Biochemist: Which surface of the target does the binder cover?

Structural biologist: A mostly helical patch and an adjoining loop on UDP-N-acetylglucosamine kinase from Gammaproteobacteria, where hydrophobic side chains lie among acidic and polar ones. The structures and outcomes we discuss are computed, not measured, so real binding may differ.

Biochemist: The target sequence is MITVIAGVNGAGKSSVIGSWLRDNGGEYFNPDEATQRLRKQEATMSLDEANATAWQIGFDQLSKAIDEGASYTFETTLGGNSITNKLHESIEKGRQVSLFYCGLASVDLHVQRVAARVQRGGHDIPSEKIRQRFESSIANLVTLVPACYQVLVFDNSAPLRDDKPSPVKLLHLIEGQFRQAPSPDIPEWAKPIAGAALRRVYPDS

The starting binder, a 115-residue nanobody, is EVQLVESGGGLVQTGDSLRLSCAASGSTYTIYLMAWFRQAPGKQRELVARVFFDGSESYADFAKVRFTISRDTAKQTVYLQMSSLRPEDTAVYYCAVLRGFKRYWGQGTQVTVSS

Predicted complex (target, then binder):
């Protein structure tokens, strides 16, 4: 099983999905944690060098797990082509992919939440990169929905209460069937994903 | 486990050139960076240069002009071309590699630059 914790920067994928997994004894590869670990070991390594190295370590671990038939769990923005292409290759090799996607209603909300994390010492990224990833991650997820073993989609747009997220589950697809179908009230940003899921479940409609 | 073998050190004159080599054992895992460090007597070990998995290079300020790092990925070997050597370049030069999150060190090779 390949398990993907996906979402654009600021979505809260670590706090919504990552922390739940770790509270239940699971482990996963977090690229931001890997970047910080590299910089502690190599004090002169720039942030860009550490980010590139951390990304490549995670990508190579994914590739190895696919080749060996091992389980692997990792966090990604899903905004680039390399991870998406590798997940398609995994499915073509007969691997099961479970994808947990955490999204926000708008690019501006992603930017605001990243800015808030930077004020608390978190990792910064350019707003234009967030905008590009917002669009591309949704497009990439749409291509994966037809073939994934499991897809869960959350909206995490609600304000934090006591520093805790209040995510809303928008849909749950497992083995080509809905455990939870999208409601007519699904947020605009998630409509392309819901459409792909509906086409998979009801191909003759 | 990675094993590193450095070579190419020695005694040279001010203004000479040397090429250091470091061969990593034929690892089954990706090496994400290969680097040269140096340590003069009574001083801390310091970065000289490194090359990353993607071919990008970075240099300490003192090395930027006179030293060139390069990598032969087929042989898993890193080189340090040192030019215009000065007495202050006298040190033990250590090869280092990063595999995953673990750094491995060679035994070092002595470079001595006489005036």
């Amino acid at each position: 099983m390949i398990t993907v914790i996906a979402g654009v920067n600021g979505a809260g994928k670590s706090s919504v999905i990552g922390s739940w997994l770790r509270d239940n004894g699971g482990e996963y590869f977090n690229p931001d944690e890997a970047t910080q670990r590299l910089r502690k070991q190599e004090a002169t390594m720039s942030l860009d060098e550490a980010n590139a190295t951390a990304w490549q370590i995670g990508f190579d671990q994914l590739s190895k797990a696919i080749d060996e038939g091992a389980s692997y769990t990792f966090e990604t923005t899903l905004g680039g082509n390399s991870i998406t292409n590798k997940l398609h290759e995994s499915i073509e090799k007969g691997r099961q992919v479970s994808l947990f996607y955490c999204g926000l209603a708008s690019v501006d909300l992603h930017v605001q939440r990243v800015a808030a994390r930077v004020q608390r010492g978190g990792h910064d990224i350019p707003s234009e990169k967030i905008r590009q990833r917002f669009e591309s991650s949704i497009a990439n997820l749409v291509t994966l929905v037809p073939a994934c073993y499991q897809v869960l989609v959350f909206d995490n747009s609600a304000p934090l209460r006591d520093d805790k997220p209040s995510p809303v589950k928008l849909l749950h697809l497992i083995e080509g069937q809905f455990r939870q179908a999208p409601s007519p009230d699904i947020p605009e940003w998630a409509k392309p994903i819901a459409g792909a899921a509906l086409r998979r479940v009801y191909p003759d409609s | 486990e990675v094993q590193l073998v450095e070579s190419g050190g020695g005694l040279v004159q001010t203004g000479d050139s040397l090429r250091l080599s470091c061969a990593a054992s034929g690892s089954t895992y990706t090496i994400y960076l290969m680097a040269w460090f140096r340590q003069a007597p009574g001083k801390q070990r310091e970065l000289v240069a490194r090359v990353f998995f993607d071919g990008s290079e970075s240099y300490a300020d003192f090395a930027k002009v006179r030293f060139t790092i390069s990598r032969d990925t087929a042989k898993q070997t890193v080189y340090l071309q040192m030019s215009s050597l000065r007495p202050e370049d006298t040190a033990v030069y250590y090869c280092a590699v990063l595999r995953g999150f673990k750094r491995y060190w060679g035994q070092g090779t002595q470079v001595t630059v006489s005036s």

Numbering runs sequentially along each chain, with no antibody scheme, and every replacement is in the binder. Is Arg50Met, in CDR2, predicted to be good or bad for binding?

Structural biologist: Arg50 forms a salt bridge with the target's Glu49, hydrogen-bonds to Thr44 and packs against Met45. The prediction is very bad, so the starting design remains the incumbent, our best so far. The variant has no reliable docked position, probably because methionine cannot supply those polar interactions.

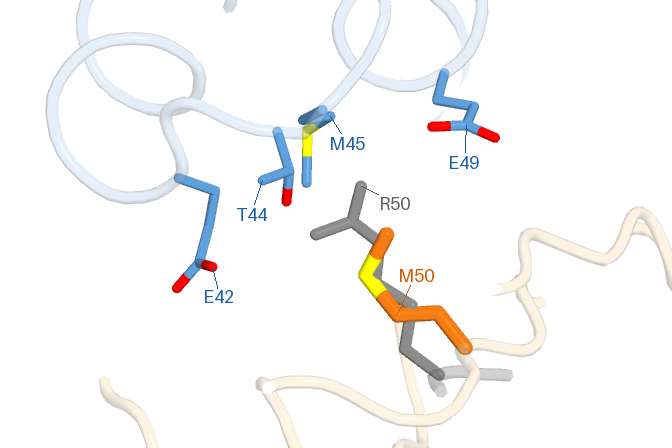
Arg50Met beside target Glu42, Thr44, Met45 and Glu49, with the old side chain gray, the new one orange and target residues blue. Here and below, any dashes link polar atoms that lie close in one sampled model; the text goes by what most predictions agree on, which may be fewer bonds.

Biochemist: Would Tyr29Phe + Thr30Ser + Tyr32His + Leu98Asp be preferred over the incumbent?

Structural biologist: Tyr32, in CDR1, lies against the target's Thr53, Gln56, Ile57 and Asp60, hydrogen-bonding to the last. The other three only graze the target. No, the incumbent is predicted to bind far better, and this variant cannot be placed with confidence. Losing the tyrosine or putting a charge near target Leu38 could be responsible, but the effects are inseparable.

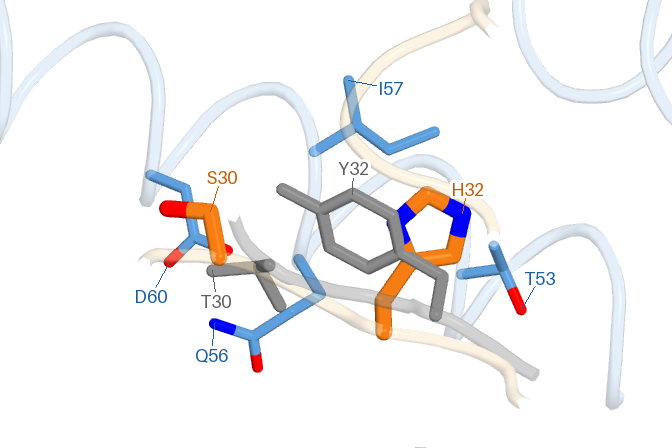
Tyr32His and Thr30Ser with target Thr53, Gln56, Ile57 and Asp60.

Biochemist: Does Gly100Ala, in CDR3, strengthen binding?

Structural biologist: Gly100 just brushes the target's Leu38 and Ile57. No, predicted binding stays about the same, and the incumbent stands. Alanine touches them just as lightly, so its methyl group seems to fit without adding anything.

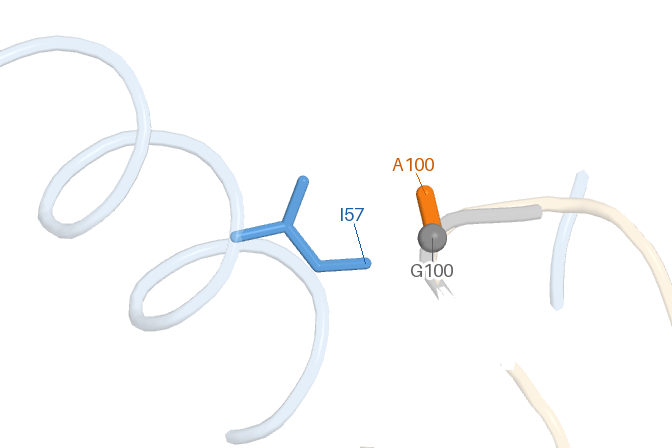
Gly100Ala near target Ile57.

Biochemist: Does Arg103Leu lose or gain affinity?

Structural biologist: Arg103, also in CDR3, packs and forms a salt bridge with the target's Glu42, and hydrogen-bonds to the backbone of Gln41. The variant is predicted to gain affinity and becomes the incumbent. Leucine makes only slight contact with Gln41, so the contacts do not explain the gain. Perhaps the salt bridge scarcely repays the cost of immobilizing and desolvating arginine.

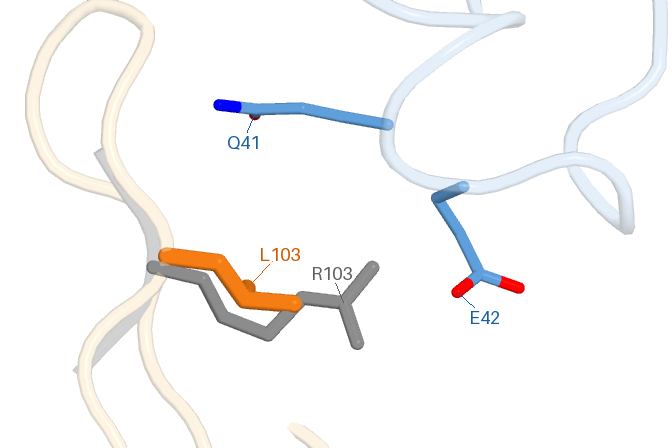
Arg103Leu beside target Gln41 and Glu42.

Biochemist: Is Arg50Glu good or bad for binding?

Structural biologist: Arg50 now bridges to both Glu42 and Glu49 of the target, while contacting Thr44 and Met45. The replacement is predicted to be very bad and is dropped. Glutamate sits close to target Glu42, probably turning attraction into repulsion. The binder's Phe101 also loses its contact with target Phe29 and its backbone hydrogen bond to Gln41.

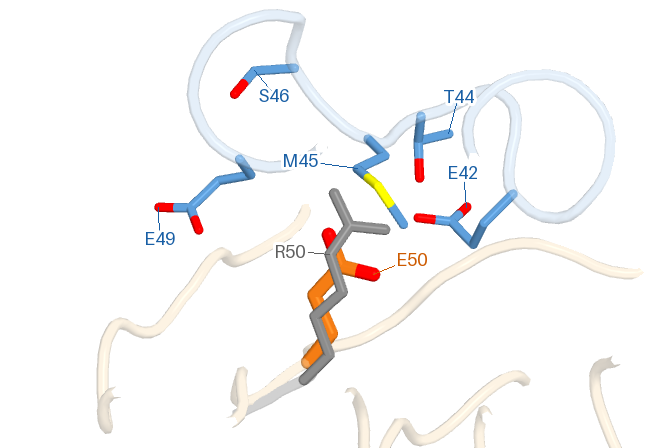
Arg50Glu among target Glu42, Thr44, Met45 and Glu49.

Biochemist: Would Phe101Leu be preferred for engaging the target?

Structural biologist: Phe101, in CDR3, nestles among the target's Phe29, Ala34, Arg37, Leu38 and Ile57, with a backbone hydrogen bond to Gln41. Yes, the variant is predicted to bind better, and it is carried forward. Leucine keeps all those contacts except Phe29. The binder's Leu103 now packs and hydrogen-bonds with target Gln41, although Arg50 leaves target Met45. A smaller hydrophobic side chain may let the loop settle more closely.

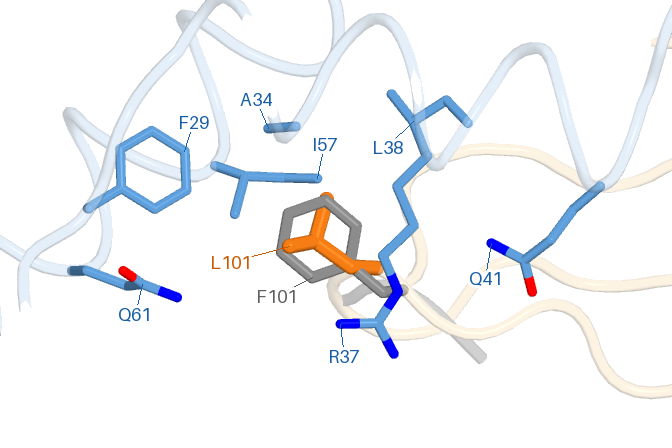
Phe101Leu among target Phe29, Ala34, Arg37, Leu38, Gln41 and Ile57.

Biochemist: Does Arg50His + Phe52Met + Phe53Leu + Lys102Phe strengthen binding?

Structural biologist: Arg50 holds the target's two glutamates and Thr44. Phe52 covers target Met45 and Glu49, Phe53 covers Ala52, Thr53 and Gln56, and Lys102 skims Arg37 and Gln41. No, predicted binding gets weaker, so we keep the incumbent. His50 hydrogen-bonds to both glutamates, Phe102 reaches target Arg37, and the binder's Leu47 meets target Thr44. However, Met52 retains only Glu49, and Leu53 has no lasting contact. Thinner CDR2 packing is a plausible cause, though no replacement is isolated.

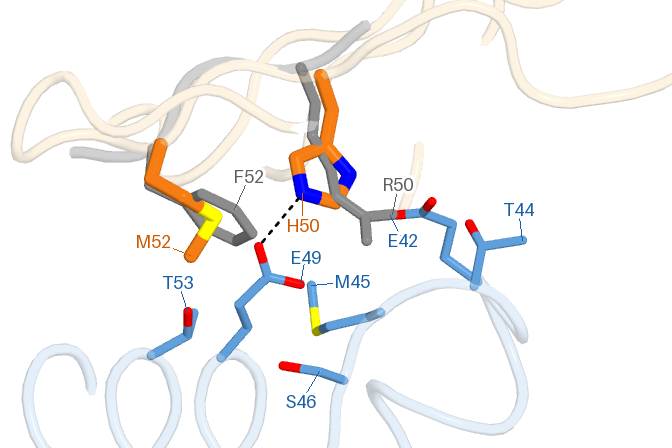
Arg50His and Phe52Met with target Glu42, Thr44, Met45, Glu49 and Thr53.

Biochemist: Does Thr30Phe + Leu98Phe + Lys102Arg + Leu103Met lose or gain affinity?

Structural biologist: Leu98 rests on the target's Leu38, and Leu103 on Gln41. Thr30 and Lys102 are marginal. The variant is predicted to lose affinity and is set aside. Yet Phe30 reaches target Asp60 and Lys64, and Phe98 spreads across Leu38, Gln41, Glu42 and Met45. Met103 keeps the backbone bond to Gln41 without the packing, and Arg102 stays marginal. The contacts offer no clear explanation, but touching more of the target need not mean fitting it better.

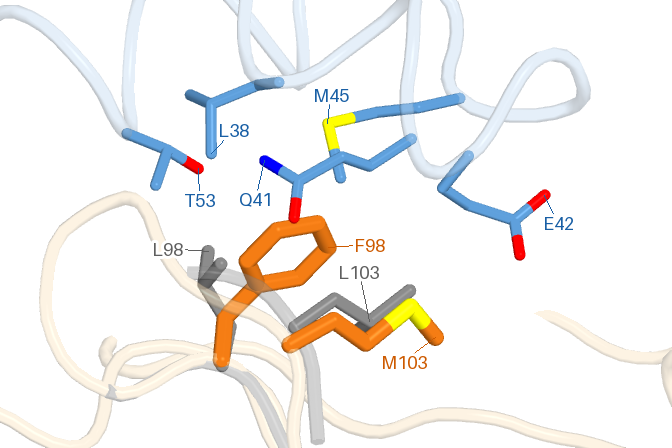
Leu98Phe and Leu103Met with target Leu38, Gln41, Glu42 and Met45.

Biochemist: Is Ser58Lys, in CDR2, good or bad for binding?

Structural biologist: Ser58 has only a glancing contact with the target's Glu49. The prediction is neither good nor bad, leaving the incumbent in place. Lysine hovers near target Thr44 and Glu49 without forming a salt bridge, so a nearby opposite charge apparently is not enough.

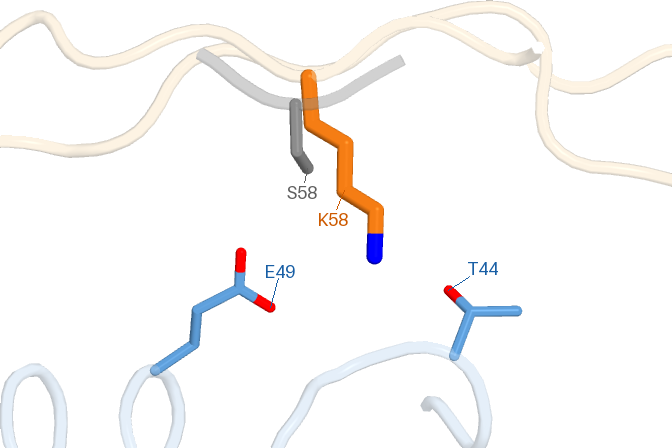
Ser58Lys near target Thr44 and Glu49.

Biochemist: Would Phe52Leu be preferred?

Structural biologist: Phe52 lies on the target's Met45 and Glu49. No, neither design is predicted to bind better, and the incumbent stays. Leucine keeps only Glu49, but the binder's Leu47 picks up target Thr44, and Ser58 hydrogen-bonds to target Glu49. These small shifts may cancel out.

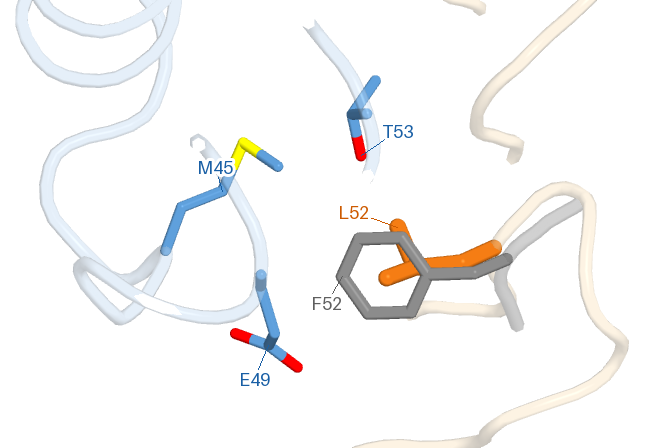
Phe52Leu beside target Met45, Glu49 and Thr53.

Biochemist: Does Tyr29Ser + Phe52Leu + Ser58Lys + Leu103Tyr strengthen binding?

Structural biologist: Tyr29 has no persistent contact, Phe52 and Ser58 sit as just described, and Leu103 packs and hydrogen-bonds with the target's Gln41. Yes, predicted binding strengthens, and all four enter the incumbent.

Tyr103 lies against target Gln41 and Glu42 and hydrogen-bonds to Thr44. Leu52 touches both Met45 and Glu49, while Ser29 and Lys58 make little or no contact. Elsewhere, the binder's Leu33 meets target Met45, and its framework Arg45 and Trp105 engage target Glu42. Arg50 gives up its bridge to Glu42 and one bond to Thr44, and Phe53 leaves target Ala52. Since Phe52Leu and Ser58Lys are each neutral alone, the tyrosine is an appealing explanation, but Tyr29Ser or the combination could matter too.

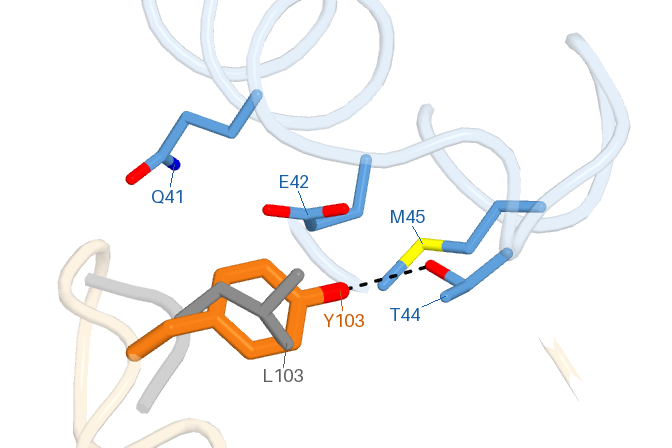
Leu103Tyr with target Gln41, Glu42, Thr44 and Met45.

Biochemist: Does Ser56Leu, in CDR2, lose or gain affinity?

Structural biologist: Ser56 only skirts the target's Glu49. The variant is predicted to lose affinity and is not kept. Leucine packs against Glu49, and the binder's Arg50 and Phe53 recover contacts with target Thr44 and Ala52. But its Leu33 loses target Met45, and its Phe37 and Arg45 lose target Glu42. The added bulk may tilt the framework away from the target's loop.

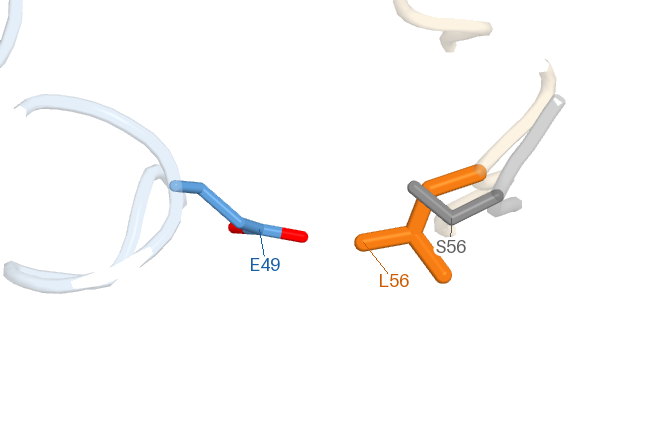
Ser56Leu beside target Glu49.

Biochemist: Is Phe53Tyr good or bad for binding?

Structural biologist: Phe53 sits against the target's Thr53 and Gln56. It is predicted to be neither, so phenylalanine stays. Tyrosine preserves that packing and adds a hydrogen bond to the backbone of target Ala52, which may merely replace one made to water.

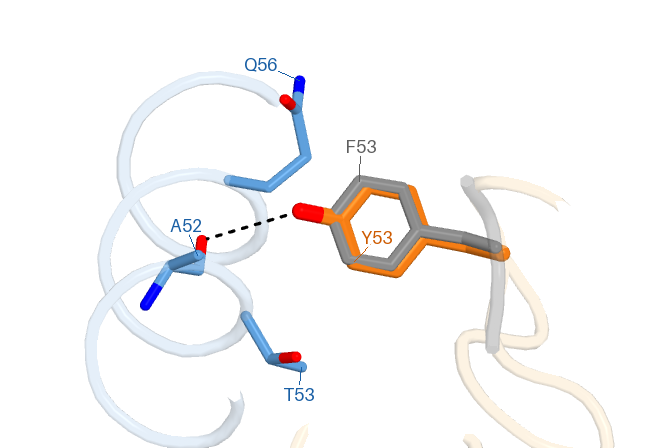
Phe53Tyr with target Ala52, Thr53 and Gln56.

Biochemist: Would Thr30Val + Ser56Gly + Leu98Thr + Tyr103Asp be preferred?

Structural biologist: Thr30 and Ser56 are peripheral, Leu98 contacts the target's Leu38, and Tyr103 engages Gln41, Glu42 and Thr44. No, the incumbent is predicted to bind far better. No dependable complex emerges for the variant. Aspartate could repel target Glu42, and threonine offers Leu38 less hydrophobic surface, but neither can be blamed individually.

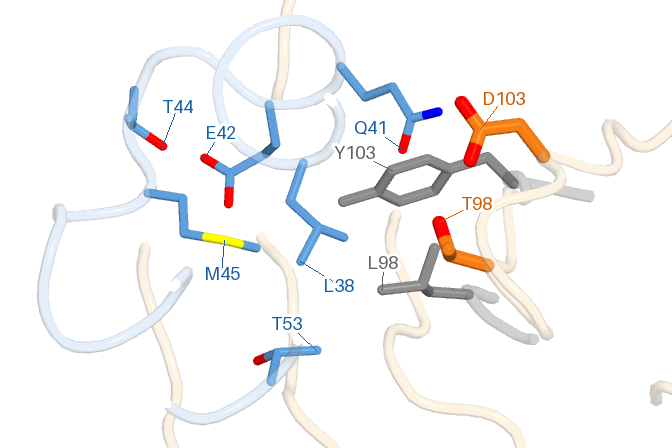
Tyr103Asp and Leu98Thr with target Leu38, Gln41, Glu42, Thr44 and Met45.

Biochemist: Does Arg50His on its own strengthen binding?

Structural biologist: Here Arg50 pairs with the target's Glu49 and hydrogen-bonds to the Thr44 backbone. No, predicted binding stays about the same, and arginine is retained. Histidine hydrogen-bonds to Glu49, while the binder's Lys58 takes over both of arginine's interactions. Phe53 regains target Ala52, Leu33 and Leu52 lose target Met45, and Tyr103 loses its bond to target Thr44. Position 50 thus seems to accept another hydrogen-bond donor, at least with a lysine nearby to compensate.

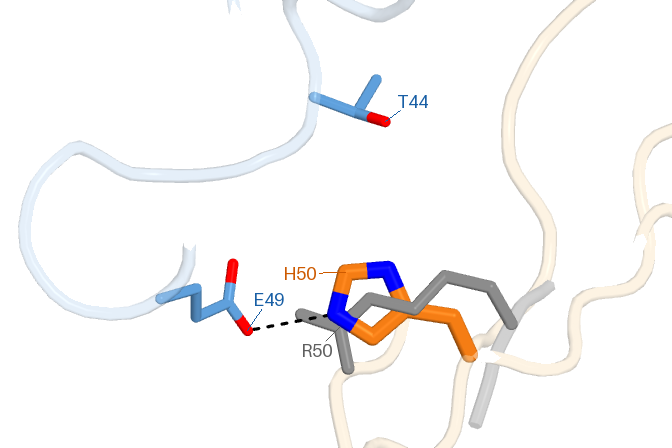
Arg50His beside target Thr44 and Glu49.

Biochemist: Does Thr30Ile + Phe53Pro + Arg99Gln + Tyr103Leu lose or gain affinity?

Structural biologist: Thr30 grazes the target's Asp60, and Arg99 has no regular partner. Phe53 covers target Thr53 and Gln56, and Tyr103 spans Gln41, Glu42 and Thr44. A large loss is predicted, so the incumbent stands. Ile30 packs on target Asp60 and Arg50 regains a bond to Thr44, but Pro53 and Gln99 hold nothing, and Leu103 keeps only Gln41. The binder's Tyr32, Leu33 and Phe37 each shed a contact too. Leucine at 103 serves in earlier incumbents, which makes proline a suspect, though several changes may contribute.

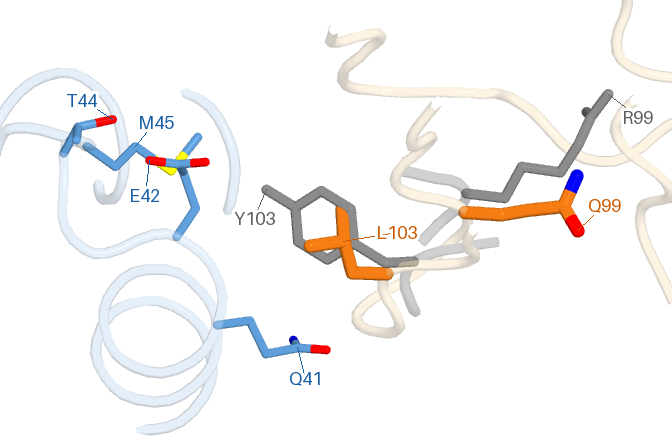
Tyr103Leu and Arg99Gln with target Gln41, Glu42, Thr44 and Met45.

Biochemist: Is Tyr32Glu + Leu52Thr + Phe53Leu + Leu101Pro good or bad for binding?

Structural biologist: Tyr32 and Phe53 share the target's helix around Thr53 and Gln56, Leu52 covers Met45 and Glu49, and Leu101 sits among Ala34, Arg37 and Leu38. The set is predicted to be very bad and is discarded. Its docking is too uncertain to assign contacts. Glutamate would plausibly repel target Asp60, and proline lacks the backbone NH that could bond to Gln41, but all four contact sites change at once.

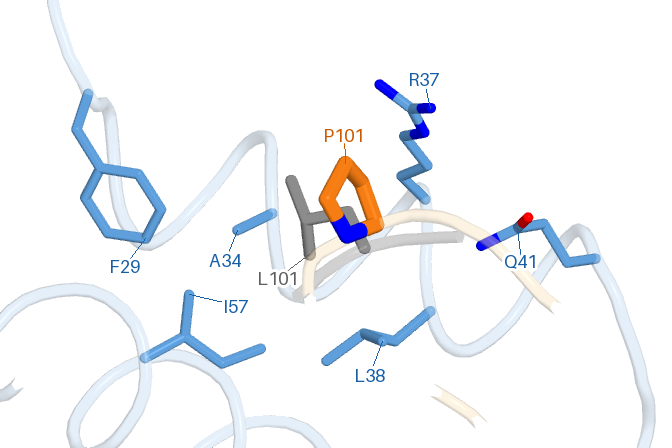
Leu101Pro, laid onto the earlier design's pose, with target Ala34, Arg37, Leu38, Gln41 and Ile57.

Biochemist: Which design comes out best overall?

Structural biologist: The one carrying Tyr29Ser + Phe52Leu + Ser58Lys + Phe101Leu + Arg103Tyr. It is predicted to bind far better than the start, with a confidently modelled interface. Its sequence is EVQLVESGGGLVQTGDSLRLSCAASGSTSTIYLMAWFRQAPGKQRELVARVLFDGSEKYADFAKVRFTISRDTAKQTVYLQMSSLRPEDTAVYYCAVLRGLKYYWGQGTQVTVSS

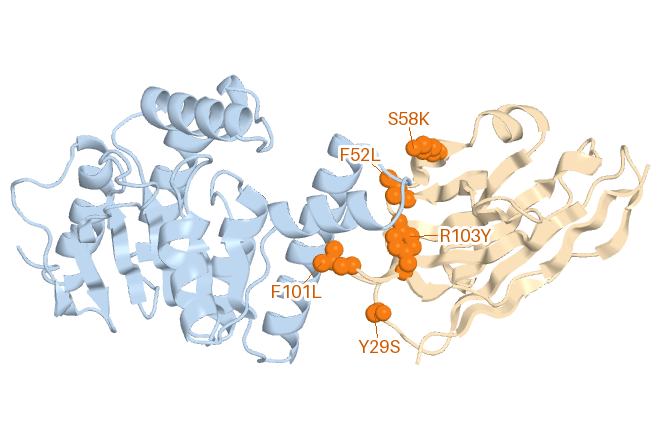
The whole final complex, with the target pale blue, the binder pale orange and side chains that differ from the start as orange spheres.

Biochemist: So what does this target want from a binder?

Structural biologist: The predictions favor hydrophobic packing along its helices and well-placed polar partners for its acidic residues. In CDR3, that means leucine at 101 against target Ala34, Arg37 and Leu38, with Leu98 alongside. At 103, leucine is preferred to arginine, and the best design has tyrosine reaching target Gln41, Glu42 and Thr44.

In CDR2, they favor a hydrogen-bond donor at 50 facing target Glu49, either arginine or, with Lys58 present, histidine. Position 52 takes leucine or phenylalanine, 53 an aromatic ring, and 56 suits serine better than leucine. Tyr32 spans the helix and bonds to target Asp60, though it is never changed alone. The binder's Leu33, Phe37, Arg45, Leu47 and Trp105 complete the grip on the target's Glu42 to Met45 loop.

The predictions argue against methionine or glutamate at 50. Less certainly, because these appear only in combinations, they discourage acidic residues at 32, 98 and 103, prolines at 53 and 101, and extra bulk at 30 and 98.